Designing a nanobody against a Gp-9-like pheromone-binding protein

The target is pheromone-binding protein Gp-9-like isoform X1 from the ant Wasmannia auropunctata, possibly a single domain of it. The site is mostly helical, with hydrophobic side chains interspersed among polar and charged ones.

Target sequence: MSKTDVQICFNKTNVNLTDLMMMDQLVNDEVQTASINNSALKVSCLFACLLQKKGLMVGTNINVERMKEEMDNKSHLNTKDIAVRNNILDICIDRVKSKTNECDVILKLVLCVIAETKRYHKSIIR

Starting nanobody: QVQLVESGGGVVQPGRSLRLSCAASGSDVYILIMGWYRQAPGKQRELVASIVTSSGRTNYADSVKGRFTISRDNSKNTMYLQMNSLKPEDTAVYYCYAYVVHLDYPGLGLIPSYWGQGTQVTVSS

Predicted complex (target, then binder):
């Protein structure tokens, strides 16, 4: 993925600093619901555009196996944590299969991954 | 990994100027937005200025409009904050901040943010 690809996607979606900060708050459990829905959608459109430029998403279809491989090549996670991440991705990809809009697919996928990651962390604290 | 290194802080008299620099380093990254935050002792972090790298569009806190100017050198991946007409209330630690896309990493649902170590600005009356 080139720097020009990122510029195109960023300009197309009109994501601003407030949108990115709101998405950080969502990921880190610092959520305000009404504003964040609009910002989360804009950031999800940006993610969808970036994945399409990388060839990891075609229409609403995500190549999850290639995504796992590319993440594994950059990961310092141990074998167990990689397996957990990959299982969460499989669960969440299956949940979003029926969506027809790429932005909504990515939004639902991101929310699912956050929720399942939190669920996993709670299970290991016990 | 992305590293942000601030420089240019110091002690100055009211009415003087300082220029802060933030050098960003990292392989295979695109910086979407850079900015400056400041935090005075006992106060919450305040957004001072930001710049969108693709368009050059800037945003400023009301408290610094007309006095501070954010700019970027595309060739060096470096951002600057020109601080003119400094006041005692500008005394704070100034942090460089960036939102980044990793060109070689398909990070789903994440555009990571990075924060520098900070540089002290003191305006003594």
């Amino acid at each position: 993925m080139s720097k020009t690809d990122v510029q195109i996607c960023f300009n197309k979606t009109n994501v601003n600093l407030t949108d990115l900060m709101m998405m950080d708050q969502l990921v880190n459990d610092e959520v305000q619901t009404a504003s964040i829905n609009n910002s989360a959608l804009k950031v999800s459109c940006l993610f969808a555009c970036l994945l399409q430029k990388k060839g990891l998403m075609v229409g609403t279809n995500i190549n999850v196996e290639r995504m796992k491989e590319e993440m594994d090549n950059k990961s310092h996670l141990n074998t167990k944590d990689i397996a957990v991440r990959n299982n969460i991705l499989d669960i969440c990809i299956d949940r979003v299969k029926s969506k027809t809009n790429e932005c909504d697919v990515i939004l639902k996928l991101v929310l699912c991954v956050i929720a399942e990651t939190k669920r996993y962390h709670k299970s290991i604290i016990r | 990994q992305v590293q942000l290194v601030e420089s240019g802080g110091g002690v100055v008299q009211p009415g003087r100027s300082l220029r802060l620099s933030c050098a960003a380093s990292g392989s295979d990254v695109y910086i979407l937005i850079m900015g400056w935050y400041r935090q005075a002792p006992g106060k919450q972090r305040e957004l001072v200025a930001s710049i969108v790298t693709s368009s050059g569009r800037t945003n400023y806190a009301d408290s610094v409009k007309g006095r501070f100017t954010i700019s970027r050198d595309n060739s060096k991946n470096t951002m600057y904050l020109q601080m003119n007409s400094l006041k005692p209330e500008d005394t704070a630690v100034y942090y460089c901040y960036a939102y980044v896309v990793h060109l070689d990493y398909p990070g789903l649902g994440l555009i990571p943010s990075y924060w520098g170590q900070g540089t002290q600005v003191t305006v003594s009356s």

All structures and binding outcomes here come from computation, and none has been measured. Numbering runs sequentially along each chain, without an antibody scheme. Substitutions are always in the binder, and each candidate is built on and compared with the baseline, the best design so far.

What does p.Tyr30Asn/p.Tyr99Leu do? Result: predicted affinity is far lower than for the starting design. Binder Tyr30, in CDR1, lies against target Lys3, Val6 and Gln7 and hydrogen-bonds to Gln7. Binder Tyr99, in CDR3, covers target Leu17, Leu20 and Met21 and hydrogen-bonds to Asp24. Shorter side chains probably cannot span these surfaces, though the candidate yields no reliable complex to inspect.

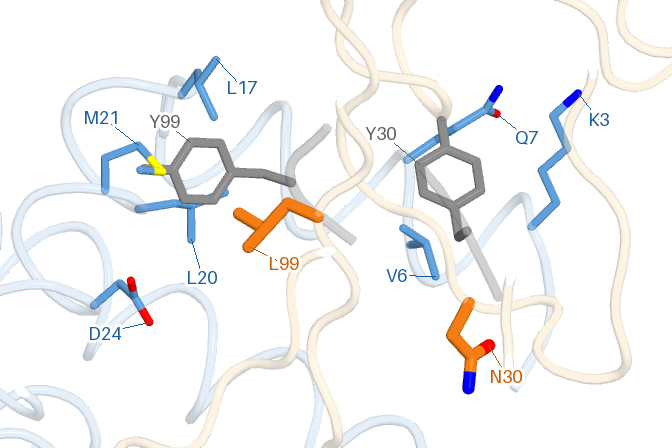
Substitutions p.Tyr30Asn/p.Tyr99Leu near target Gln7 and Asp24, with old side chains gray, new ones orange and target residues blue. Each close-up shows one of several predicted models, with close polar atoms joined by dashes; the description keeps to bonds found in a majority of the models.

How does p.Leu32Met/p.Ser54Trp fare? Result: predicted affinity is much lower. In the baseline, CDR1 Leu32 rests on target Phe10, while CDR2 Ser54 grazes target Gln7, Phe10 and Asn11. A flexible methionine or bulky tryptophan might disturb this patch, but the candidate's placement is uncertain.

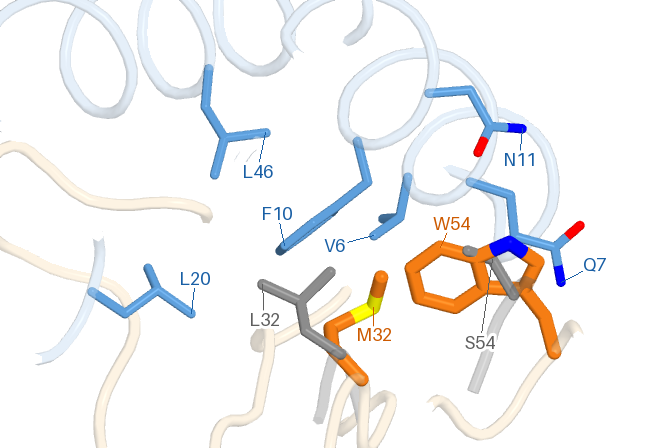
Substitutions p.Leu32Met/p.Ser54Trp near target Gln7, Phe10 and Asn11.

What follows from p.Val29Thr/p.Tyr105Asp/p.Leu108Pro? Result: predicted affinity is about the same, and the baseline stays. In CDR3, position 105 trades packing on target Met71 and Lys74 for a backbone hydrogen bond to target Lys54. Binder position 108 leaves target Leu109 and only brushes Leu51 and Met67, while binder position 29 remains peripheral. Gains and losses may cancel.

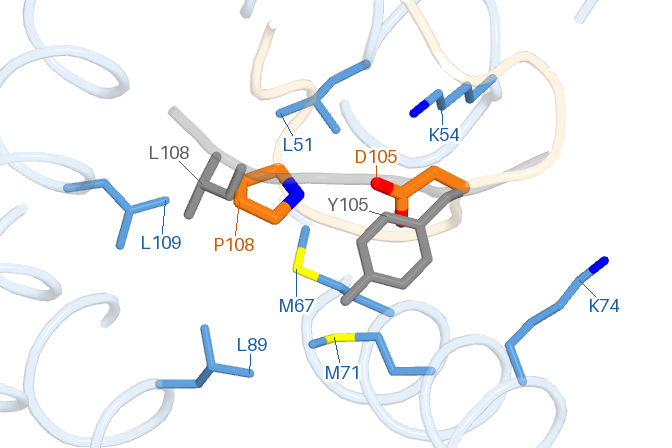
Substitutions p.Tyr105Asp/p.Leu108Pro near target Lys54, Met71 and Leu109.

What about p.Tyr30Leu/p.Tyr97Gln/p.Leu103Phe? Result: predicted affinity is far lower, with no dependable binding geometry. Beforehand, binder Leu103 contacts target Lys3 and binder Tyr97 has no steady partner. Leucine at binder position 30 cannot keep the side-chain hydrogen bond to target Gln7, one plausible cause among three simultaneous changes.

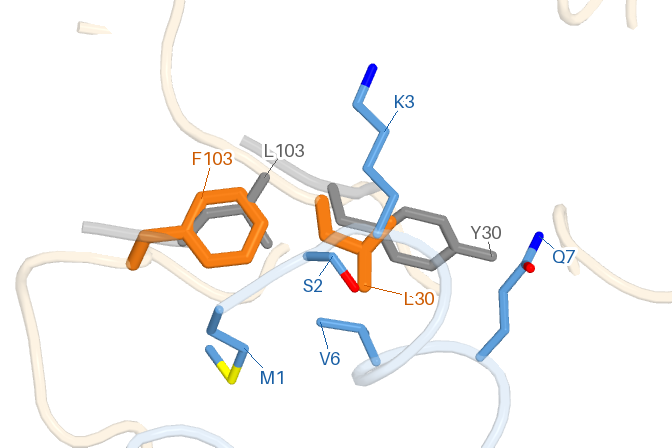
Substitutions p.Tyr30Leu/p.Leu103Phe, laid onto the earlier pose, near target Lys3 and Gln7.

How does p.Leu32Tyr/p.His102Met compare? Result: predicted affinity is much lower. Binder Tyr32 keeps target Phe10, reaches Leu20 and hydrogen-bonds to the Val15 backbone. However, Phe10 exchanges binder Ile33 and Val52 for Val101 and Ile111, suggesting that the larger ring upsets the existing fit. Binder position 102 skims target Met1 either way.

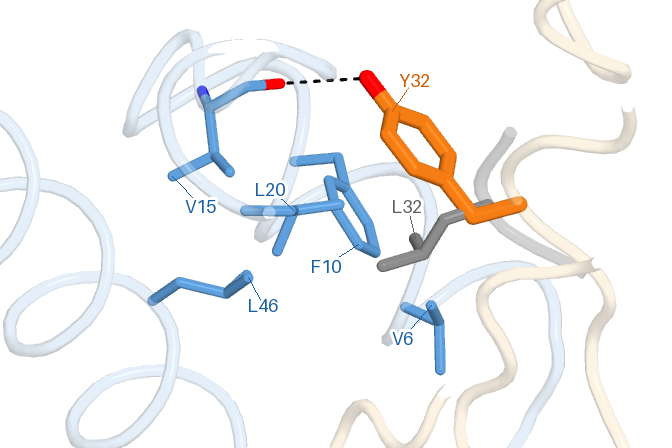
Substitution p.Leu32Tyr near target Phe10, Val15 and Leu20.

What happens with p.Ser50Gly/p.Leu103Tyr? Result: this candidate has far lower predicted affinity. Binder Tyr103 extends the contact with target Lys3 to Ser2 and Val6, but binder Tyr30 loses its hydrogen bond to target Gln7. That loss may matter, as may added CDR2 flexibility from Gly50, which keeps only a faint contact with target Leu17.

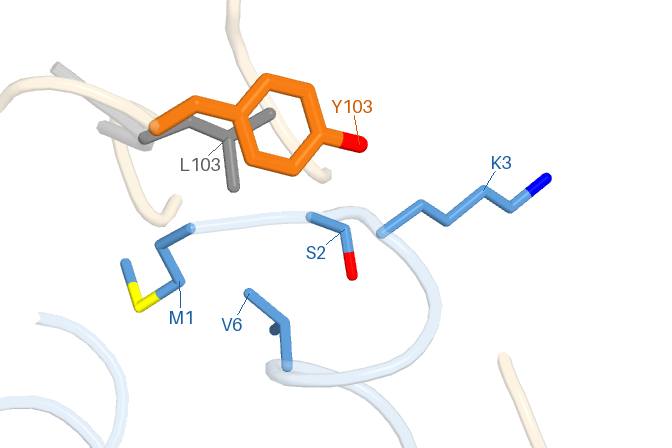
Substitution p.Leu103Tyr near target Ser2, Lys3 and Val6.

What does p.Val29Phe/p.Met34Asn do? Result: predicted affinity is higher, and both CDR1 substitutions enter the baseline. Binder position 29 still only grazes target Lys3, and position 34 has no steady contact before or after. Elsewhere, binder Leu108 gains target Met71 and binder Ile111 loses target Phe47. These contacts do not explain the improvement.

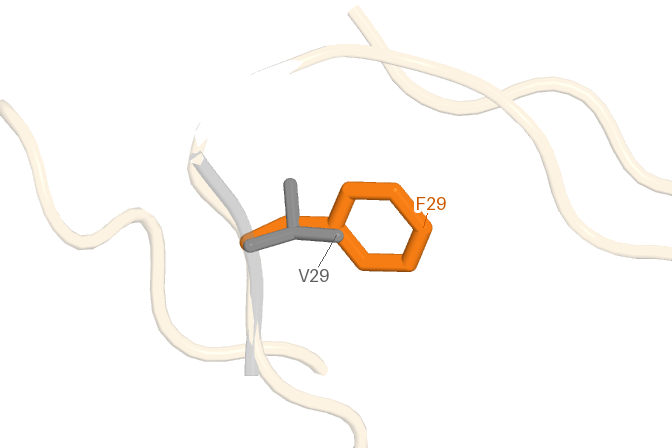
Substitution p.Val29Phe, with no target residue close enough to draw.

How does p.Ser54Gln/p.Pro112Ala fare? Result: predicted affinity is higher, so both are carried forward. The longer binder Gln54 lies against target Gln7 and hydrogen-bonds to Asn11, which serine scarcely reaches. Binder position 112 has no steady contact, but removing proline may let CDR3 shift: its Leu108 now meets target Leu109, Val110 and Val113. Binder Asp104 and Tyr105 release target Lys74, breaking a salt bridge. Either substitution could supply the gain.

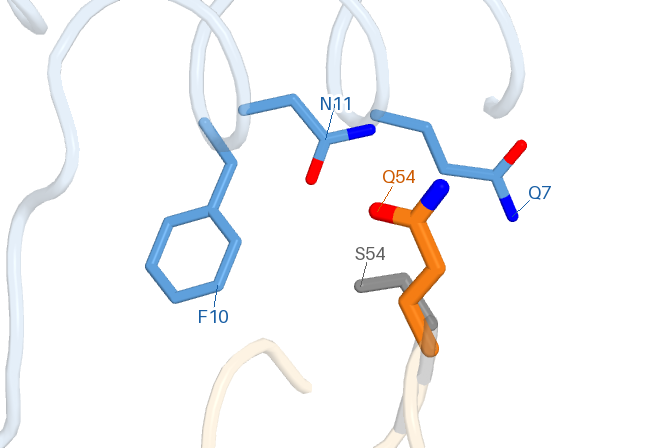
Substitution p.Ser54Gln near target Gln7, Phe10 and Asn11.

What follows from p.Phe29Ser/p.Ile33Thr? Result: predicted affinity is far lower, and no trustworthy complex emerges. Binder Phe29 is peripheral, whereas Ile33 sits against target Phe10, Leu17 and Leu20. A smaller, more polar threonine probably suits that hydrophobic patch poorly, although an effect of Ser29 on the loop remains possible.

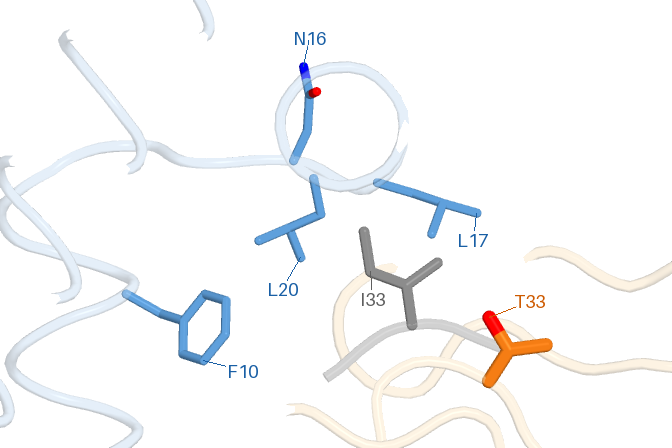
Substitution p.Ile33Thr near target Phe10, Leu17 and Leu20.

What about p.Tyr97Pro/p.Ser113Arg? Result: predicted affinity is lower. Binder Arg113 replaces serine's hydrogen bond to target Asp24 with packing and a salt bridge, and binder Ile33 gains target Asn16. However, binder Gln54 loses its bond to target Asn11. Pro97 makes no steady contact and may strain the binder's backbone, outweighing the new charge pair.

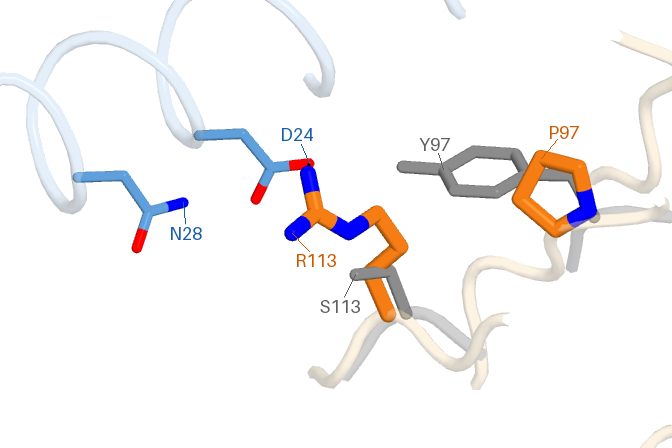
Substitutions p.Tyr97Pro/p.Ser113Arg with target Asp24 and Asn28.

How does p.His102Asn/p.Tyr105Asp/p.Leu108Pro compare? Result: predicted affinity is higher, and all three join the baseline. Binder Asp105 replaces marginal contacts with a backbone hydrogen bond to target Lys54. Binder position 108 moves from target Leu109, Val110 and Val113 to Met71, and binder Leu110 gains target Leu51. Binder positions 102 and 103 let go of target Met1 and Lys3. The same changes at 105 and 108 appear in an earlier neutral candidate, so their value may depend on the accompanying substitutions, or Asn102 may be responsible.

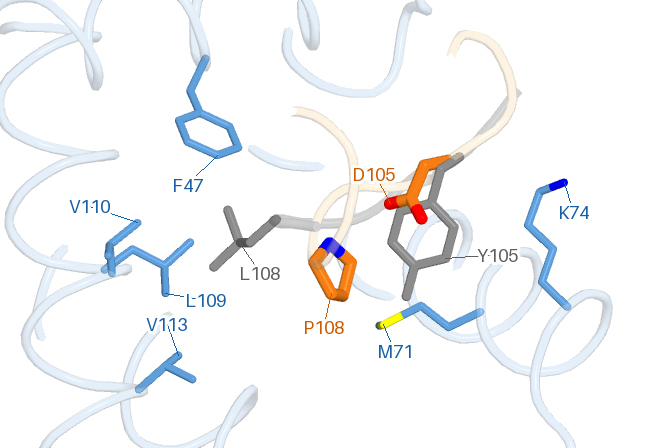
Substitutions p.Tyr105Asp/p.Leu108Pro near target Met71, Lys74 and Leu109.

What happens with p.Asp104Tyr/p.Gly107Tyr? Result: predicted affinity is much lower. Binder position 104 stays at the fringe of target Lys54 and Lys74. Binder Tyr107 reaches target Met71, unlike glycine, but binder Pro108 loses that contact and binder Leu110 loses target Leu51. The added bulk seems to displace its neighbours.

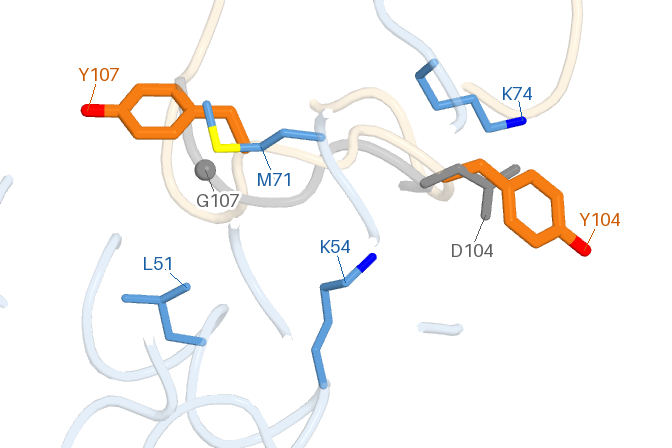
Substitutions p.Asp104Tyr/p.Gly107Tyr near target Leu51, Lys54 and Met71.

What does p.Pro106Glu/p.Gly107Asp do? Result: far lower affinity is predicted. Binder Pro106 fits against target Glu70, Met71 and Lys74, whereas glutamate puts a negative charge beside Glu70, probably causing repulsion. Binder Asp107 gains target Lys74 and a backbone hydrogen bond to Lys54, but binder Leu103 and Asp105 lose their bonds to Lys54.

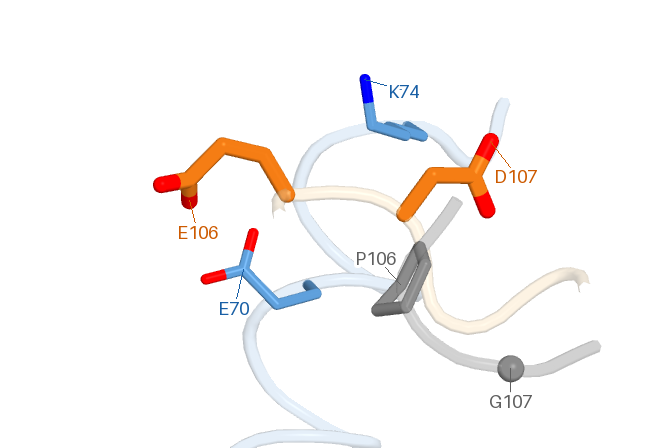
Substitutions p.Pro106Glu/p.Gly107Asp near target Glu70 and Lys74, with the old binder laid onto the new pose.

How does p.Tyr99Leu/p.Pro106Ile fare? Result: predicted affinity is far lower, and the binder cannot be placed reliably. Leucine removes the ring spanning target Leu17, Leu20, Met21 and Asp24, while isoleucine removes proline's backbone constraint beside target Met71. Hydrophobic character alone appears insufficient at one or both positions.

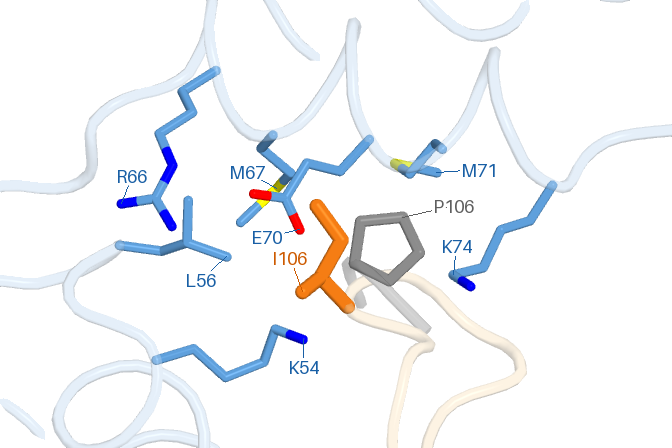
Substitution p.Pro106Ile near target Glu70, Met71 and Lys74.

What follows from p.Tyr97His/p.Val101Ile/p.Asp105Glu? Result: predicted affinity is essentially unchanged, and the baseline stays. Binder Ile101 retains target Val6 and Leu50, and binder Glu105 keeps the backbone bond to target Lys54 while adding Lys74. Binder His97 loses target Leu17, and some packing elsewhere lapses. The conservative changes apparently preserve enough of the interface.

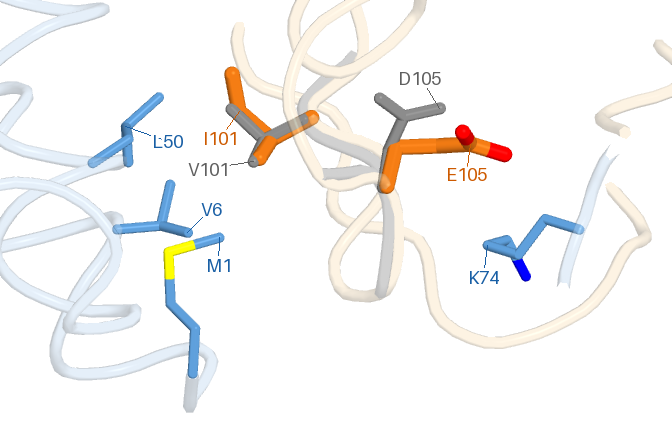
Substitutions p.Val101Ile/p.Asp105Glu near target Val6, Leu50 and Lys74.

What about p.Tyr30Trp/p.Tyr99Ile? Result: predicted affinity is much lower, without a well-defined complex. Tryptophan may be too large for the tyrosine's place beside target Lys3, Val6 and Gln7, and isoleucine offers neither ring nor hydroxyl near target Leu20 and Asp24. Their effects cannot be separated.

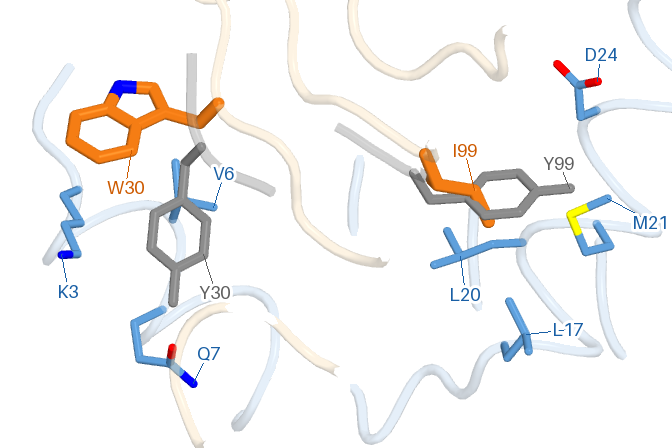
Substitutions p.Tyr30Trp/p.Tyr99Ile near target Gln7, Leu20 and Asp24.

How does p.Tyr99Arg/p.Val101Leu compare? Result: predicted affinity is far lower, and the binding geometry is uncertain. Arginine could in principle pair with target Asp24, but it brings charge to the hydrophobic patch that tyrosine covers. Leucine may also fit target Val6 and Leu50 less well than beta-branched valine or isoleucine.

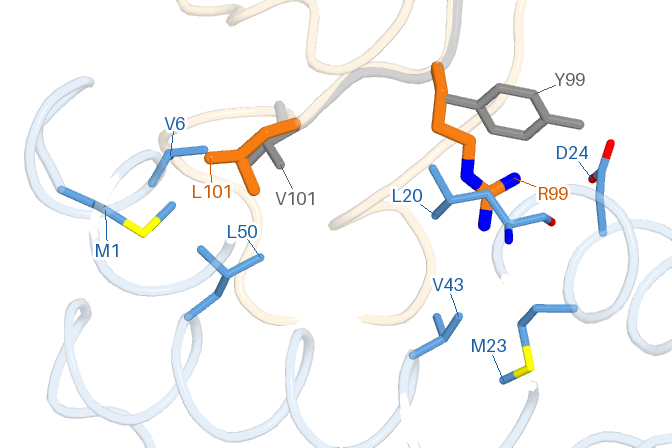
Substitutions p.Tyr99Arg/p.Val101Leu, laid onto the earlier pose, near target Val6, Asp24 and Leu50.

What happens with p.Gln54Trp/p.Asp105Tyr? Result: much lower affinity is predicted. Binder Trp54 spreads from target Gln7 onto Phe10 and Asn11. Binder Tyr105 gives up the backbone bond to target Lys54 and takes target Met71 and Lys74, which binder Pro108 and Pro106 respectively lose. Earlier baselines tolerate Tyr105, so the cause may be tryptophan's bulk or a mismatch with the altered loop.

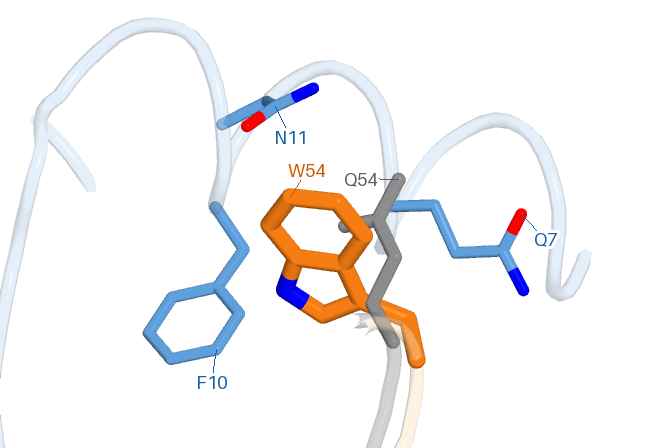
Substitution p.Gln54Trp near target Gln7, Phe10 and Asn11.

The best design carries p.Val29Phe/p.Met34Asn/p.Ser54Gln/p.His102Asn/p.Tyr105Asp/p.Leu108Pro/p.Pro112Ala. Its predicted affinity is far higher than the starting design's, and its interface is modelled with confidence.

Final sequence: QVQLVESGGGVVQPGRSLRLSCAASGSDFYILINGWYRQAPGKQRELVASIVTQSGRTNYADSVKGRFTISRDNSKNTMYLQMNSLKPEDTAVYYCYAYVVNLDDPGPGLIASYWGQGTQVTVSS

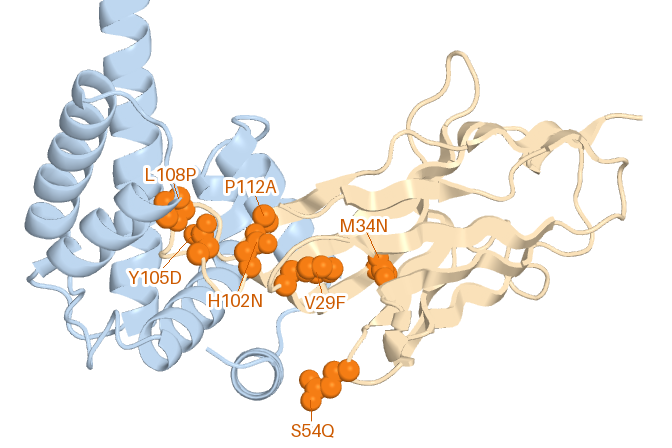
The final complex, with the target pale blue, the binder pale orange and side chains that differ from the start as orange spheres.

The predictions favor tyrosine at binder position 30, for packing and a hydrogen bond at target Gln7, and at binder position 99, across target Leu17, Leu20, Met21 and Asp24. They favor compact hydrophobic side chains at binder positions 32, 33 and 52 around target Phe10, and valine or isoleucine at 101. Binder Leu110 and Ile111 cover target Phe47 and Leu50, while polar binder Gln54 and Ser113 meet target Gln7 and Asp24. The preferred CDR3 sets Pro106 and Pro108 against target Met71, keeps glycine between them, and offers backbone hydrogen bonds from positions 103 and 105 to target Lys54.

The predictions disfavor replacing binder Tyr30 or Tyr99, adding large rings at binder positions 32, 54, 103 or 107, making position 33 polar, and placing negative charge beside target Glu70. Because every candidate combines substitutions, each of these single-position preferences remains an inference.